# Designing a minibinder against a Bacillus YokE-like PH domain-containing protein

Target sequence: MNTLLTEAKHMLHYDEIIISSIKCSLETFQYRGAARPGVLILTNQKLFFYGPNMLGKAMFEEYSYHEISTIKEQKNLFGTKISILYGTEWVKFKYIQSSNPEAFVEKVREKILLSK

Starting binder sequence: GLKEVSKKVKKSGKHSVEVVVYEDEEGNLLVFLYLFINDEEVFQLWEEYKKGTKLSEILEDQIKELKKNPAFKKFIKLLEKLLKEAKASE

Computed backbone of the complex, before any changes:
Amino acid sequence: MNTLLTEAKHMLHYDEIIISSIKCSLETFQYRGAARPGVLILTNQKLFFYGPNMLGKAMFEEYSYHEISTIKEQKNLFGTKISILYGTEWVKFKYIQSSNPEAFVEKVREKILLSK
Amino acid sequence: GLKEVSKKVKKSGKHSVEVVVYEDEEGNLLVFLYLFINDEEVFQLWEEYKKGTKLSEILEDQIKELKKNPAFKKFIKLLEKLLKEAKASE
């Protein structure tokens, strides 16, 4: 059996290493029920989202660290949302399935700072 | 890809849960739990399971995960009803 994370590893460059990953859902504005499930993956080269093939193809979204101006964490009664400002667009990751989303966010912040 | 092979819904008052099971070509499962208040989605979980995993086992896993946050208490009660139904049919 291949996990979604194992499938996502096929998208890595040969010298790219996964530092951390979290299960979550990517918020989309075009569709009711509007979060696509997947994994948000932090590597030595980029942040990326990989979602399962539910609509005929897998979802793959890359976010180069140098193009992320900020990352923030918002909590509500049910859980955590992580948001990045990528270029001019907010990208939102909902329903974080992690016991320590703060650690993930801090690692991403470190990569963003180093990319300047 | 993935095909939907099961959908179970349980509702009580303003709260509802929906469990959707997708199956890949090898029989492995991708399972979603959606939680609603007043028909608006407030949370989602997903997890992967090997071929042959029973719905009752999946529901037990979902309940265990939701128990980590007391805010999910009413949804857990709905999942427990689905769990009883699943065990009765297995």

All structures and effects described here are computed predictions, and real binding may differ.

## Binder strand 4 and the surface around target Tyr95

Step 1. If tyrosine is introduced in place of binder Phe43, binding is predicted to stay about the same. Either ring rests against target Phe78 and Tyr95, and the added hydroxyl finds no partner. The parent sequence, the best design so far, changes only when a step improves on it, so Phe43 stays.

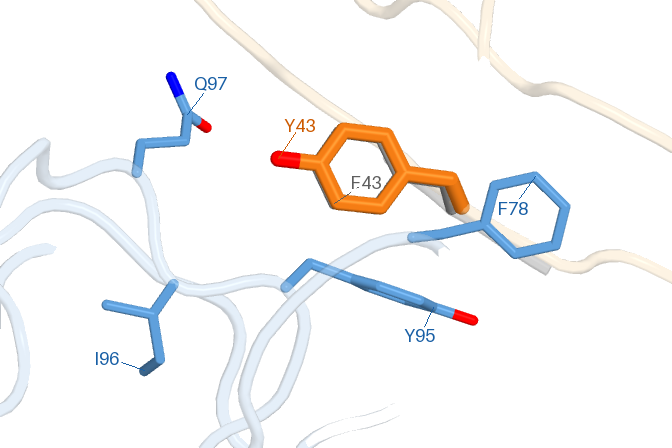
Tyrosine (orange) in place of binder Phe43 (gray), with target Phe78, Tyr95, Ile96 and Gln97 (blue). Only one of the repeated predictions is pictured each time, with dashes for its possible hydrogen bonds; the text follows the consensus of the predictions, so the two can differ.

Step 2. With asparagine in place of Gln44, the binder is expected to bind about as tightly as the parent sequence. The shorter amide still hydrogen-bonds to target Ser25 and lies against target Tyr95.

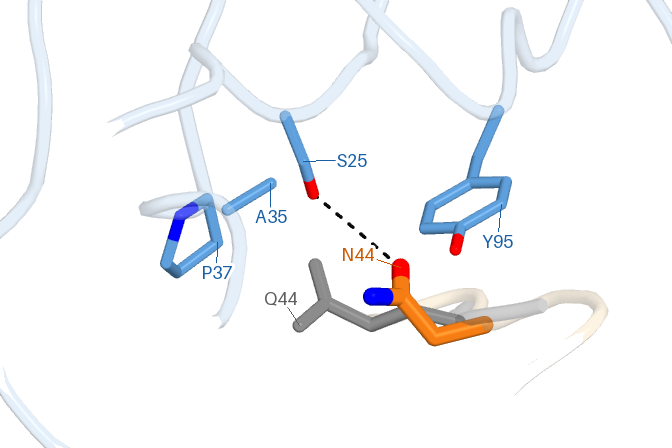
Asparagine in place of binder Gln44, with target Ser25 and Tyr95.

Step 3. Predicted affinity with glutamine in place of binder Phe75 is maintained. The ring, on helix 2, only grazes target Phe78, so little seems lost when glutamine makes no lasting contact.

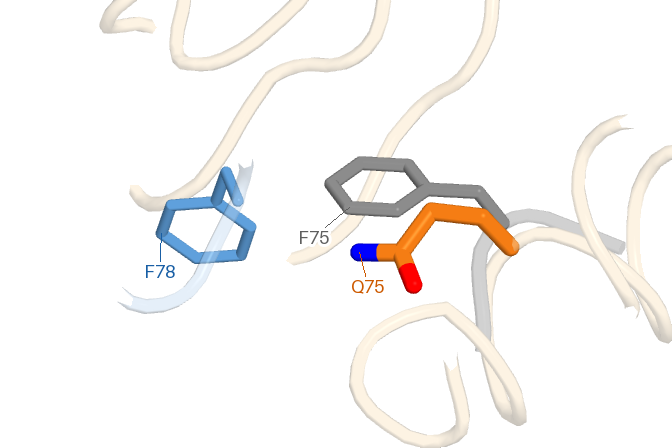
Glutamine in place of binder Phe75, with target Phe78.

Step 4. The variant with isoleucine in place of binder Val42 is expected to keep the affinity of the parent sequence. Both branched, nonpolar side chains meet target Phe78, and the extra carbon brings no evident benefit.

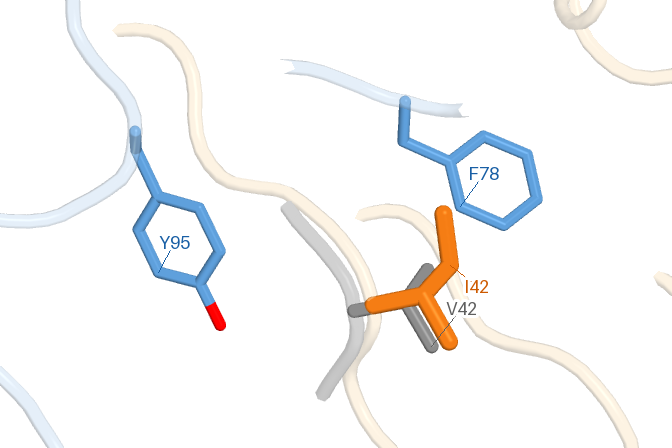
Isoleucine in place of binder Val42, with target Phe78 and Tyr95.

Step 5. The predicted effect on affinity of alanine in place of binder Gln44 and lysine in place of Glu47 is detrimental. Alanine cannot hydrogen-bond to target Ser25, and lysine replaces a salt bridge to target Lys23 with a like charge nearby. Binder Trp46 also loses touch with target Val39. Either mutation could be responsible, and neither is kept.

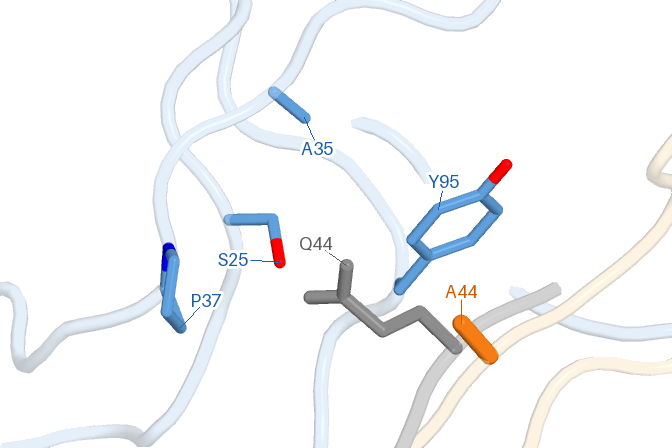
Alanine in place of binder Gln44, with target Ser25 and Tyr95.

## The target loop from Pro52 to Met54

Step 6. Tyrosine in place of binder Leu2 strengthens predicted binding. Leucine only brushes target Pro52, Asn53 and Met54, whereas tyrosine settles against Pro52 and forms a backbone-to-backbone hydrogen bond with Asn53. Aromatic rings pair well with proline, which may position the main chain for that bond. Tyr2 joins the parent sequence.

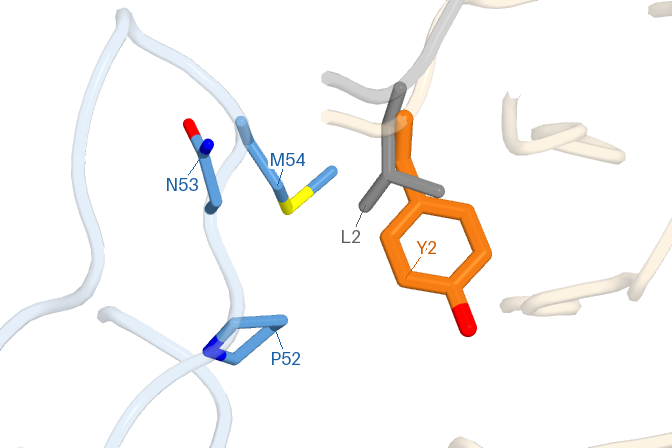
Tyrosine in place of binder Leu2, with target Pro52, Asn53 and Met54.

Step 7. If serine is introduced in place of binder Gly1, binding is expected to stay about the same. Either terminal residue merely skims target Asn53. A contact gained between binder Glu41 and target Tyr95 brings no clear advantage.

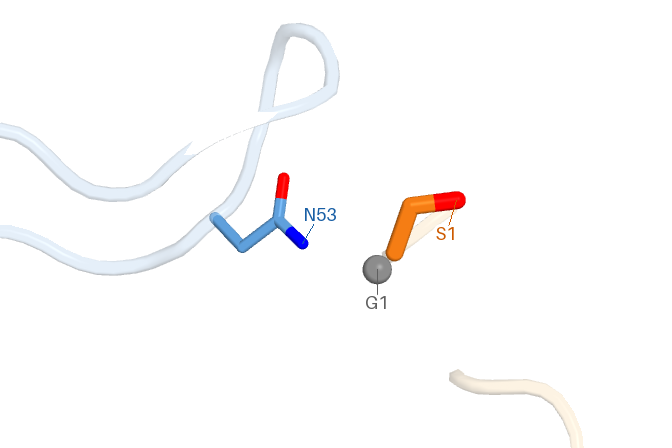
Serine in place of binder Gly1, with target Asn53.

Step 8. With serine in place of Asn28 and valine in place of Leu30, the binder is predicted to bind less tightly. Position 28 has no stable target contact either way. Position 30 trades target Pro52 for Met54, and binder Tyr2 loses its hold on target Pro52 and Asn53, which new contacts elsewhere apparently cannot offset. The longer leucine may support Tyr2, although this step does not separate the mutations.

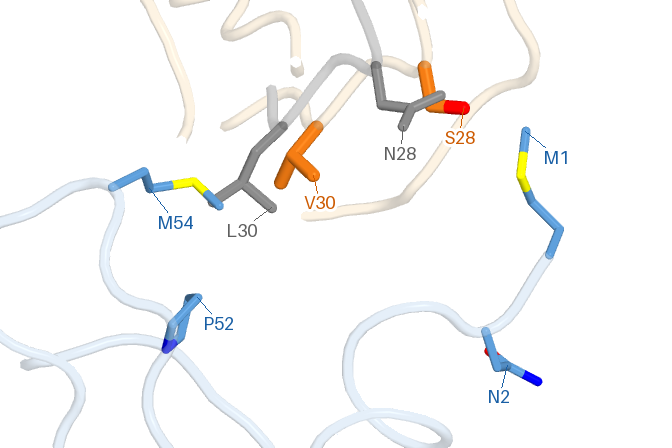
Serine and valine in place of binder Asn28 and Leu30, respectively, with target Pro52 and Met54.

## Binder strand 4 and the flanking contacts

Step 9. Predicted affinity with aspartate in place of binder Trp46 decreases sharply. Tryptophan lies against target Leu4, Lys23, Pro37, Gly38 and Val39 and hydrogen-bonds to the backbone of target Cys24, while its own backbone bonds to target Gln97. The variant cannot be placed reliably on the target, so its contacts are unknown. A small, charged side chain is presumably a poor substitute for the broad indole ring.

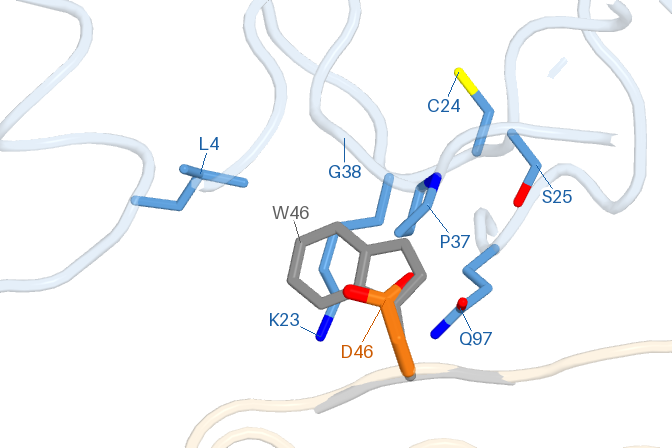
Aspartate in place of binder Trp46, overlaid on the earlier design's pose, with target Leu4, Lys23 and Pro37.

Step 10. The variant with glutamate in place of binder Gln44 and isoleucine in place of Glu48 is expected to keep the affinity of the parent sequence. Glu44 preserves the contacts with target Ser25 and Tyr95. Ile48 gives up close contact with target Thr3 and Leu4, including a hydrogen bond to the Leu4 backbone. That loss is either cheap or offset by Glu44.

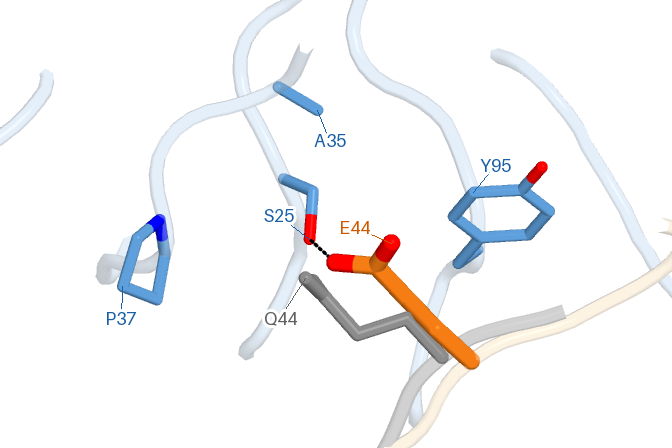
Glutamate in place of binder Gln44, with target Ser25 and Tyr95.

Step 11. The computed effect on affinity of valine in place of binder Leu30 and serine in place of Phe75 is detrimental. Valine no longer reaches target Pro52, and serine loses a faint contact with target Phe78. Because position 75 tolerates glutamine and step 8 also includes Val30, shortening Leu30 is the likelier cause, though it is not tested alone.

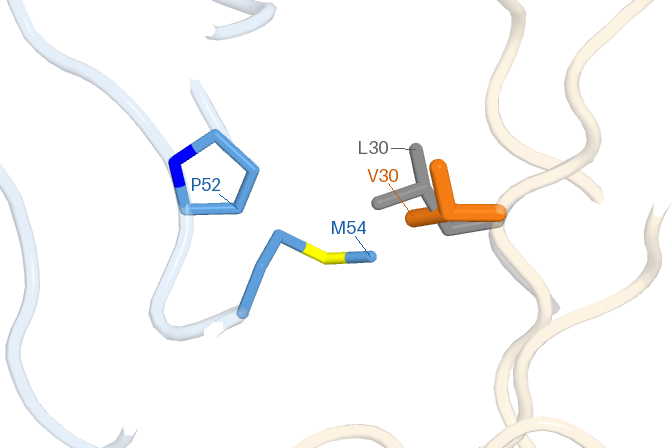
Valine in place of binder Leu30, with target Pro52 and Met54.

Step 12. Glutamine in place of binder Tyr2, together with asparagine in place of Gln44, weakens predicted binding. Gln2 sits only loosely against target Pro52 and lacks the backbone bond to target Asn53. Asn44 keeps its contacts and is neutral in step 2, which points to the missing tyrosine ring.

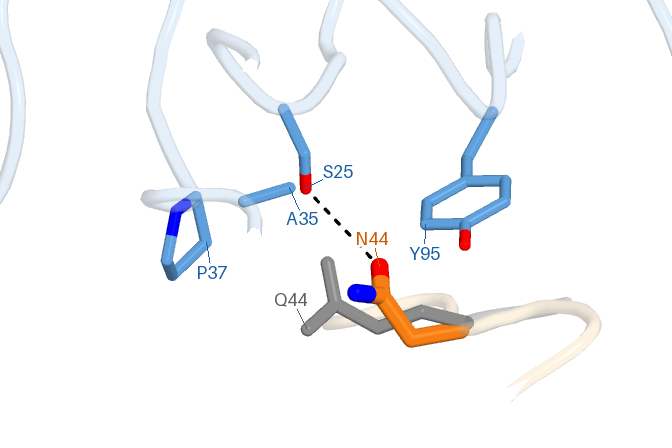
Asparagine in place of binder Gln44, with target Ser25 and Tyr95.

Step 13. If phenylalanine is introduced in place of binder Asn28 and aspartate in place of Trp46, binding is predicted to weaken greatly. No dependable arrangement of the complex emerges. Asp46 alone has a similar effect in step 9, so it probably suffices here, and the effect of Phe28 remains unknown.

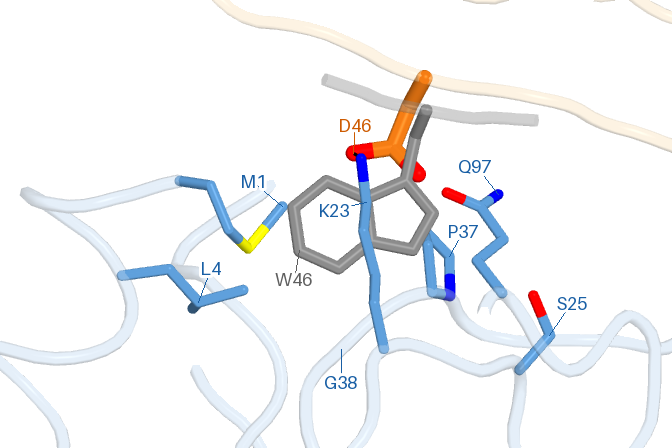
Aspartate in place of binder Trp46, with target Leu4, Lys23 and Pro37.

Step 14. With serine in place of Tyr22 and asparagine in place of Gln44, the binder is expected to bind about as tightly as the parent sequence. Serine retains little of the ring's contact with target Met54, while asparagine again bonds to target Ser25. The Tyr22 contact therefore appears dispensable.

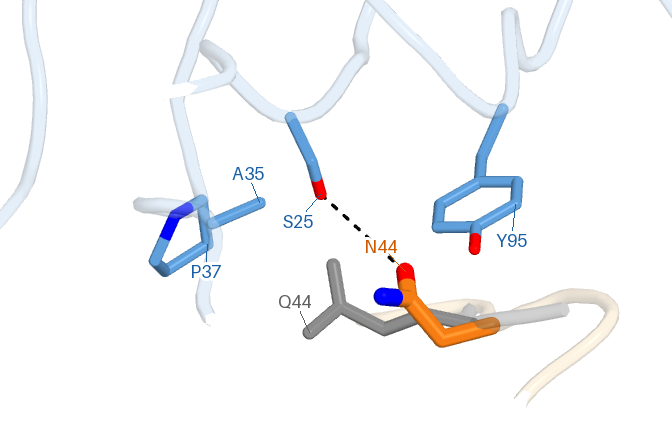
Asparagine in place of binder Gln44, with target Ser25 and Tyr95.

## Around target Leu77 and Phe78

Step 15. Modelled affinity with valine in place of binder Tyr49 and leucine in place of Asn69 is maintained. Neither residue at position 49 engages the target steadily. Leucine cannot reproduce the amide's hydrogen bond to the backbone of target Leu77, and binder Ala71 parts from target Phe78, suggesting that these loop contacts contribute little.

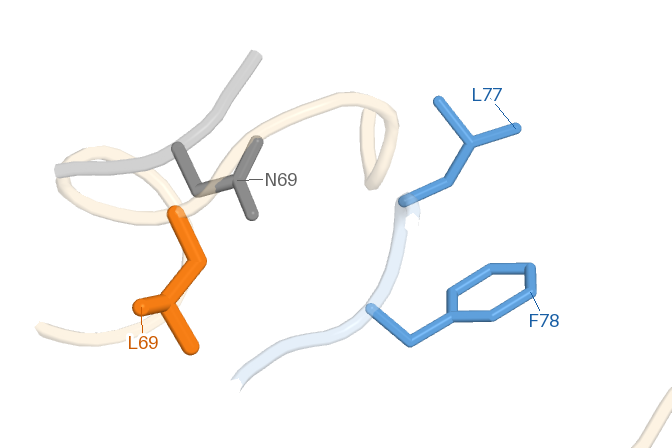
Leucine in place of binder Asn69, with target Leu77 and Phe78.

Step 16. The variant with isoleucine in place of binder Phe32 and glutamate in place of Phe43 is predicted to gain affinity. Ile32 keeps target Pro37 but leaves Met54, and Glu43 keeps target Tyr95 but leaves Phe78. Meanwhile, binder Trp46 gains a hydrogen bond to the backbone of target Gly38, and binder Glu41 and Phe75 meet target Tyr95 and Phe78, respectively. Removing bulky rings may let the surfaces settle closer, but neither mutation can be credited alone. Both enter the parent sequence.

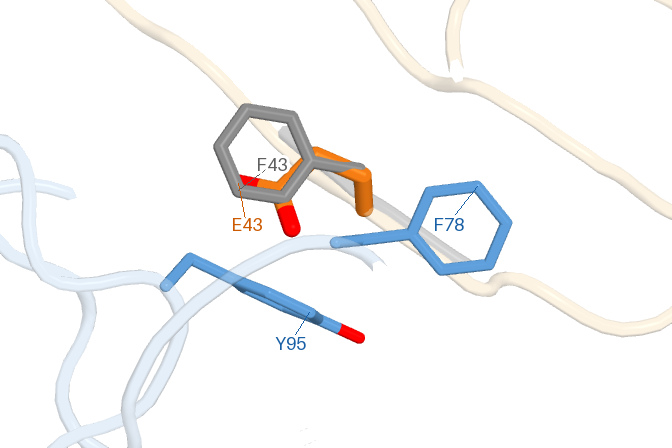
Glutamate in place of binder Phe43, with target Phe78 and Tyr95.

## Around target Lys23 and Asn53

Step 17. No effect on affinity is expected from aspartate in place of binder Glu47. The shorter acid keeps the salt bridge to target Lys23, so charge seems to matter more than length. Binder Trp46 loses its bond to target Gly38 at no apparent cost.

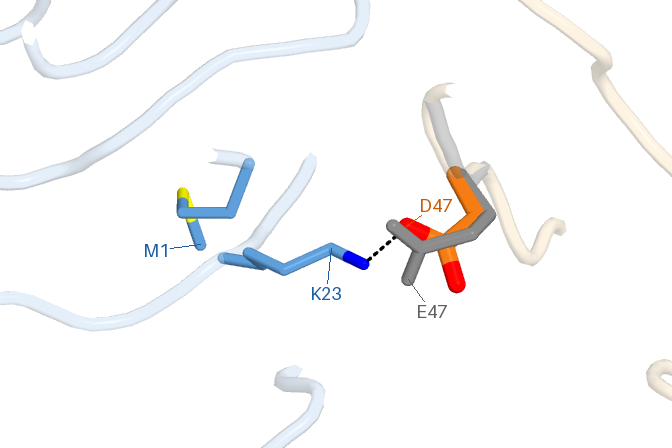
Aspartate in place of binder Glu47, with target Met1 and Lys23.

Step 18. Serine in place of binder Gly1, now in the updated parent sequence, leaves predicted binding essentially unchanged. Contact with target Asn53 remains marginal, although binder Glu48 slips away from target Asn2.

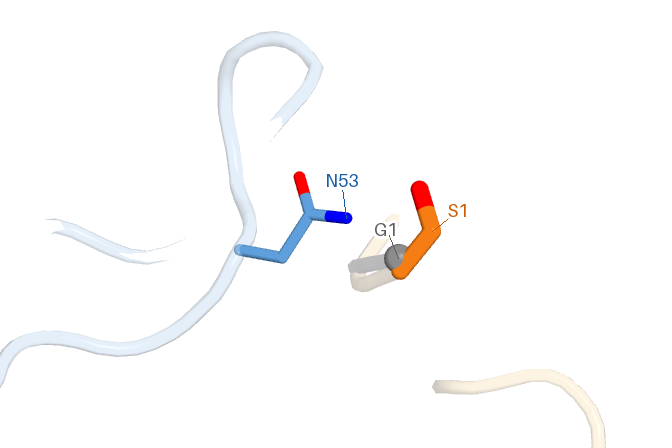
Serine in place of binder Gly1, with target Asn53.

Step 19. If tyrosine is introduced in place of binder Trp46, binding is predicted to weaken greatly. Tyrosine retains most contacts but loses target Val39 and the hydrogen bond to the backbone of target Cys24. Binder Asn69 also loses its bond to target Leu77. The indole's shape and NH group may fit especially well, though the contacts only partly explain so large a drop.

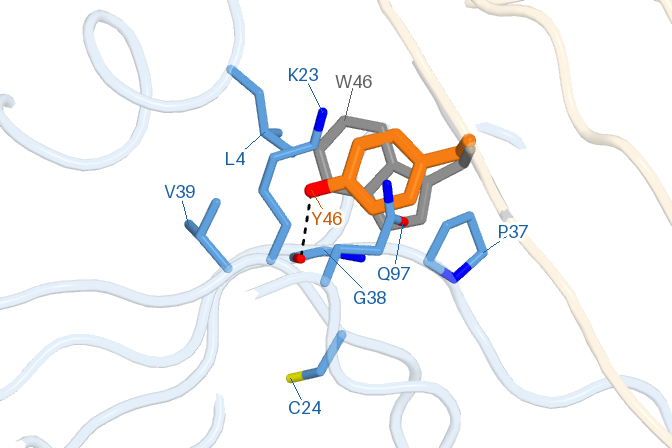
Tyrosine in place of binder Trp46, with target Lys23, Cys24, Pro37 and Val39.

## The whole interface

The best design carries tyrosine in place of Leu2, isoleucine in place of Phe32 and glutamate in place of Phe43. Its interface is modelled with confidence, and it is predicted to bind far better than the starting binder.

Final binder sequence: GYKEVSKKVKKSGKHSVEVVVYEDEEGNLLVILYLFINDEEVEQLWEEYKKGTKLSEILEDQIKELKKNPAFKKFIKLLEKLLKEAKASE

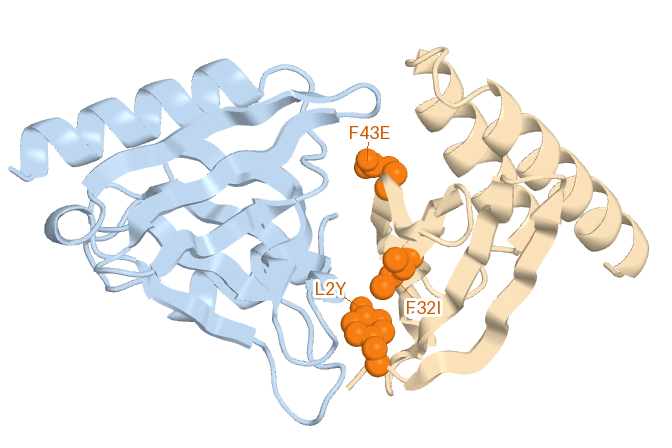
The final complex, with the target pale blue, the binder pale orange and the side chains that differ from the start as orange spheres.

The predictions favor an interface built on binder strand 4, with tryptophan at position 46 against the target surface around Lys23 and Pro37. Beside it, they appear to prefer an acid at position 47 for target Lys23, and a hydrogen-bonding side chain at position 44 for target Ser25, whether glutamine, asparagine or glutamate. At target Pro52, they favor tyrosine at binder position 2, probably supported by leucine at 30. They also prefer binder Ile32 and Glu43, taken together, to phenylalanines at those positions.

Binder positions 1, 22, 42, 48, 49, 69 and 75 each tolerate at least one replacement. The predictions argue most strongly against replacing Trp46, even with tyrosine, and also disfavor combinations that shorten Leu30, remove the Tyr2 ring, or pair alanine at 44 with a positive charge at 47.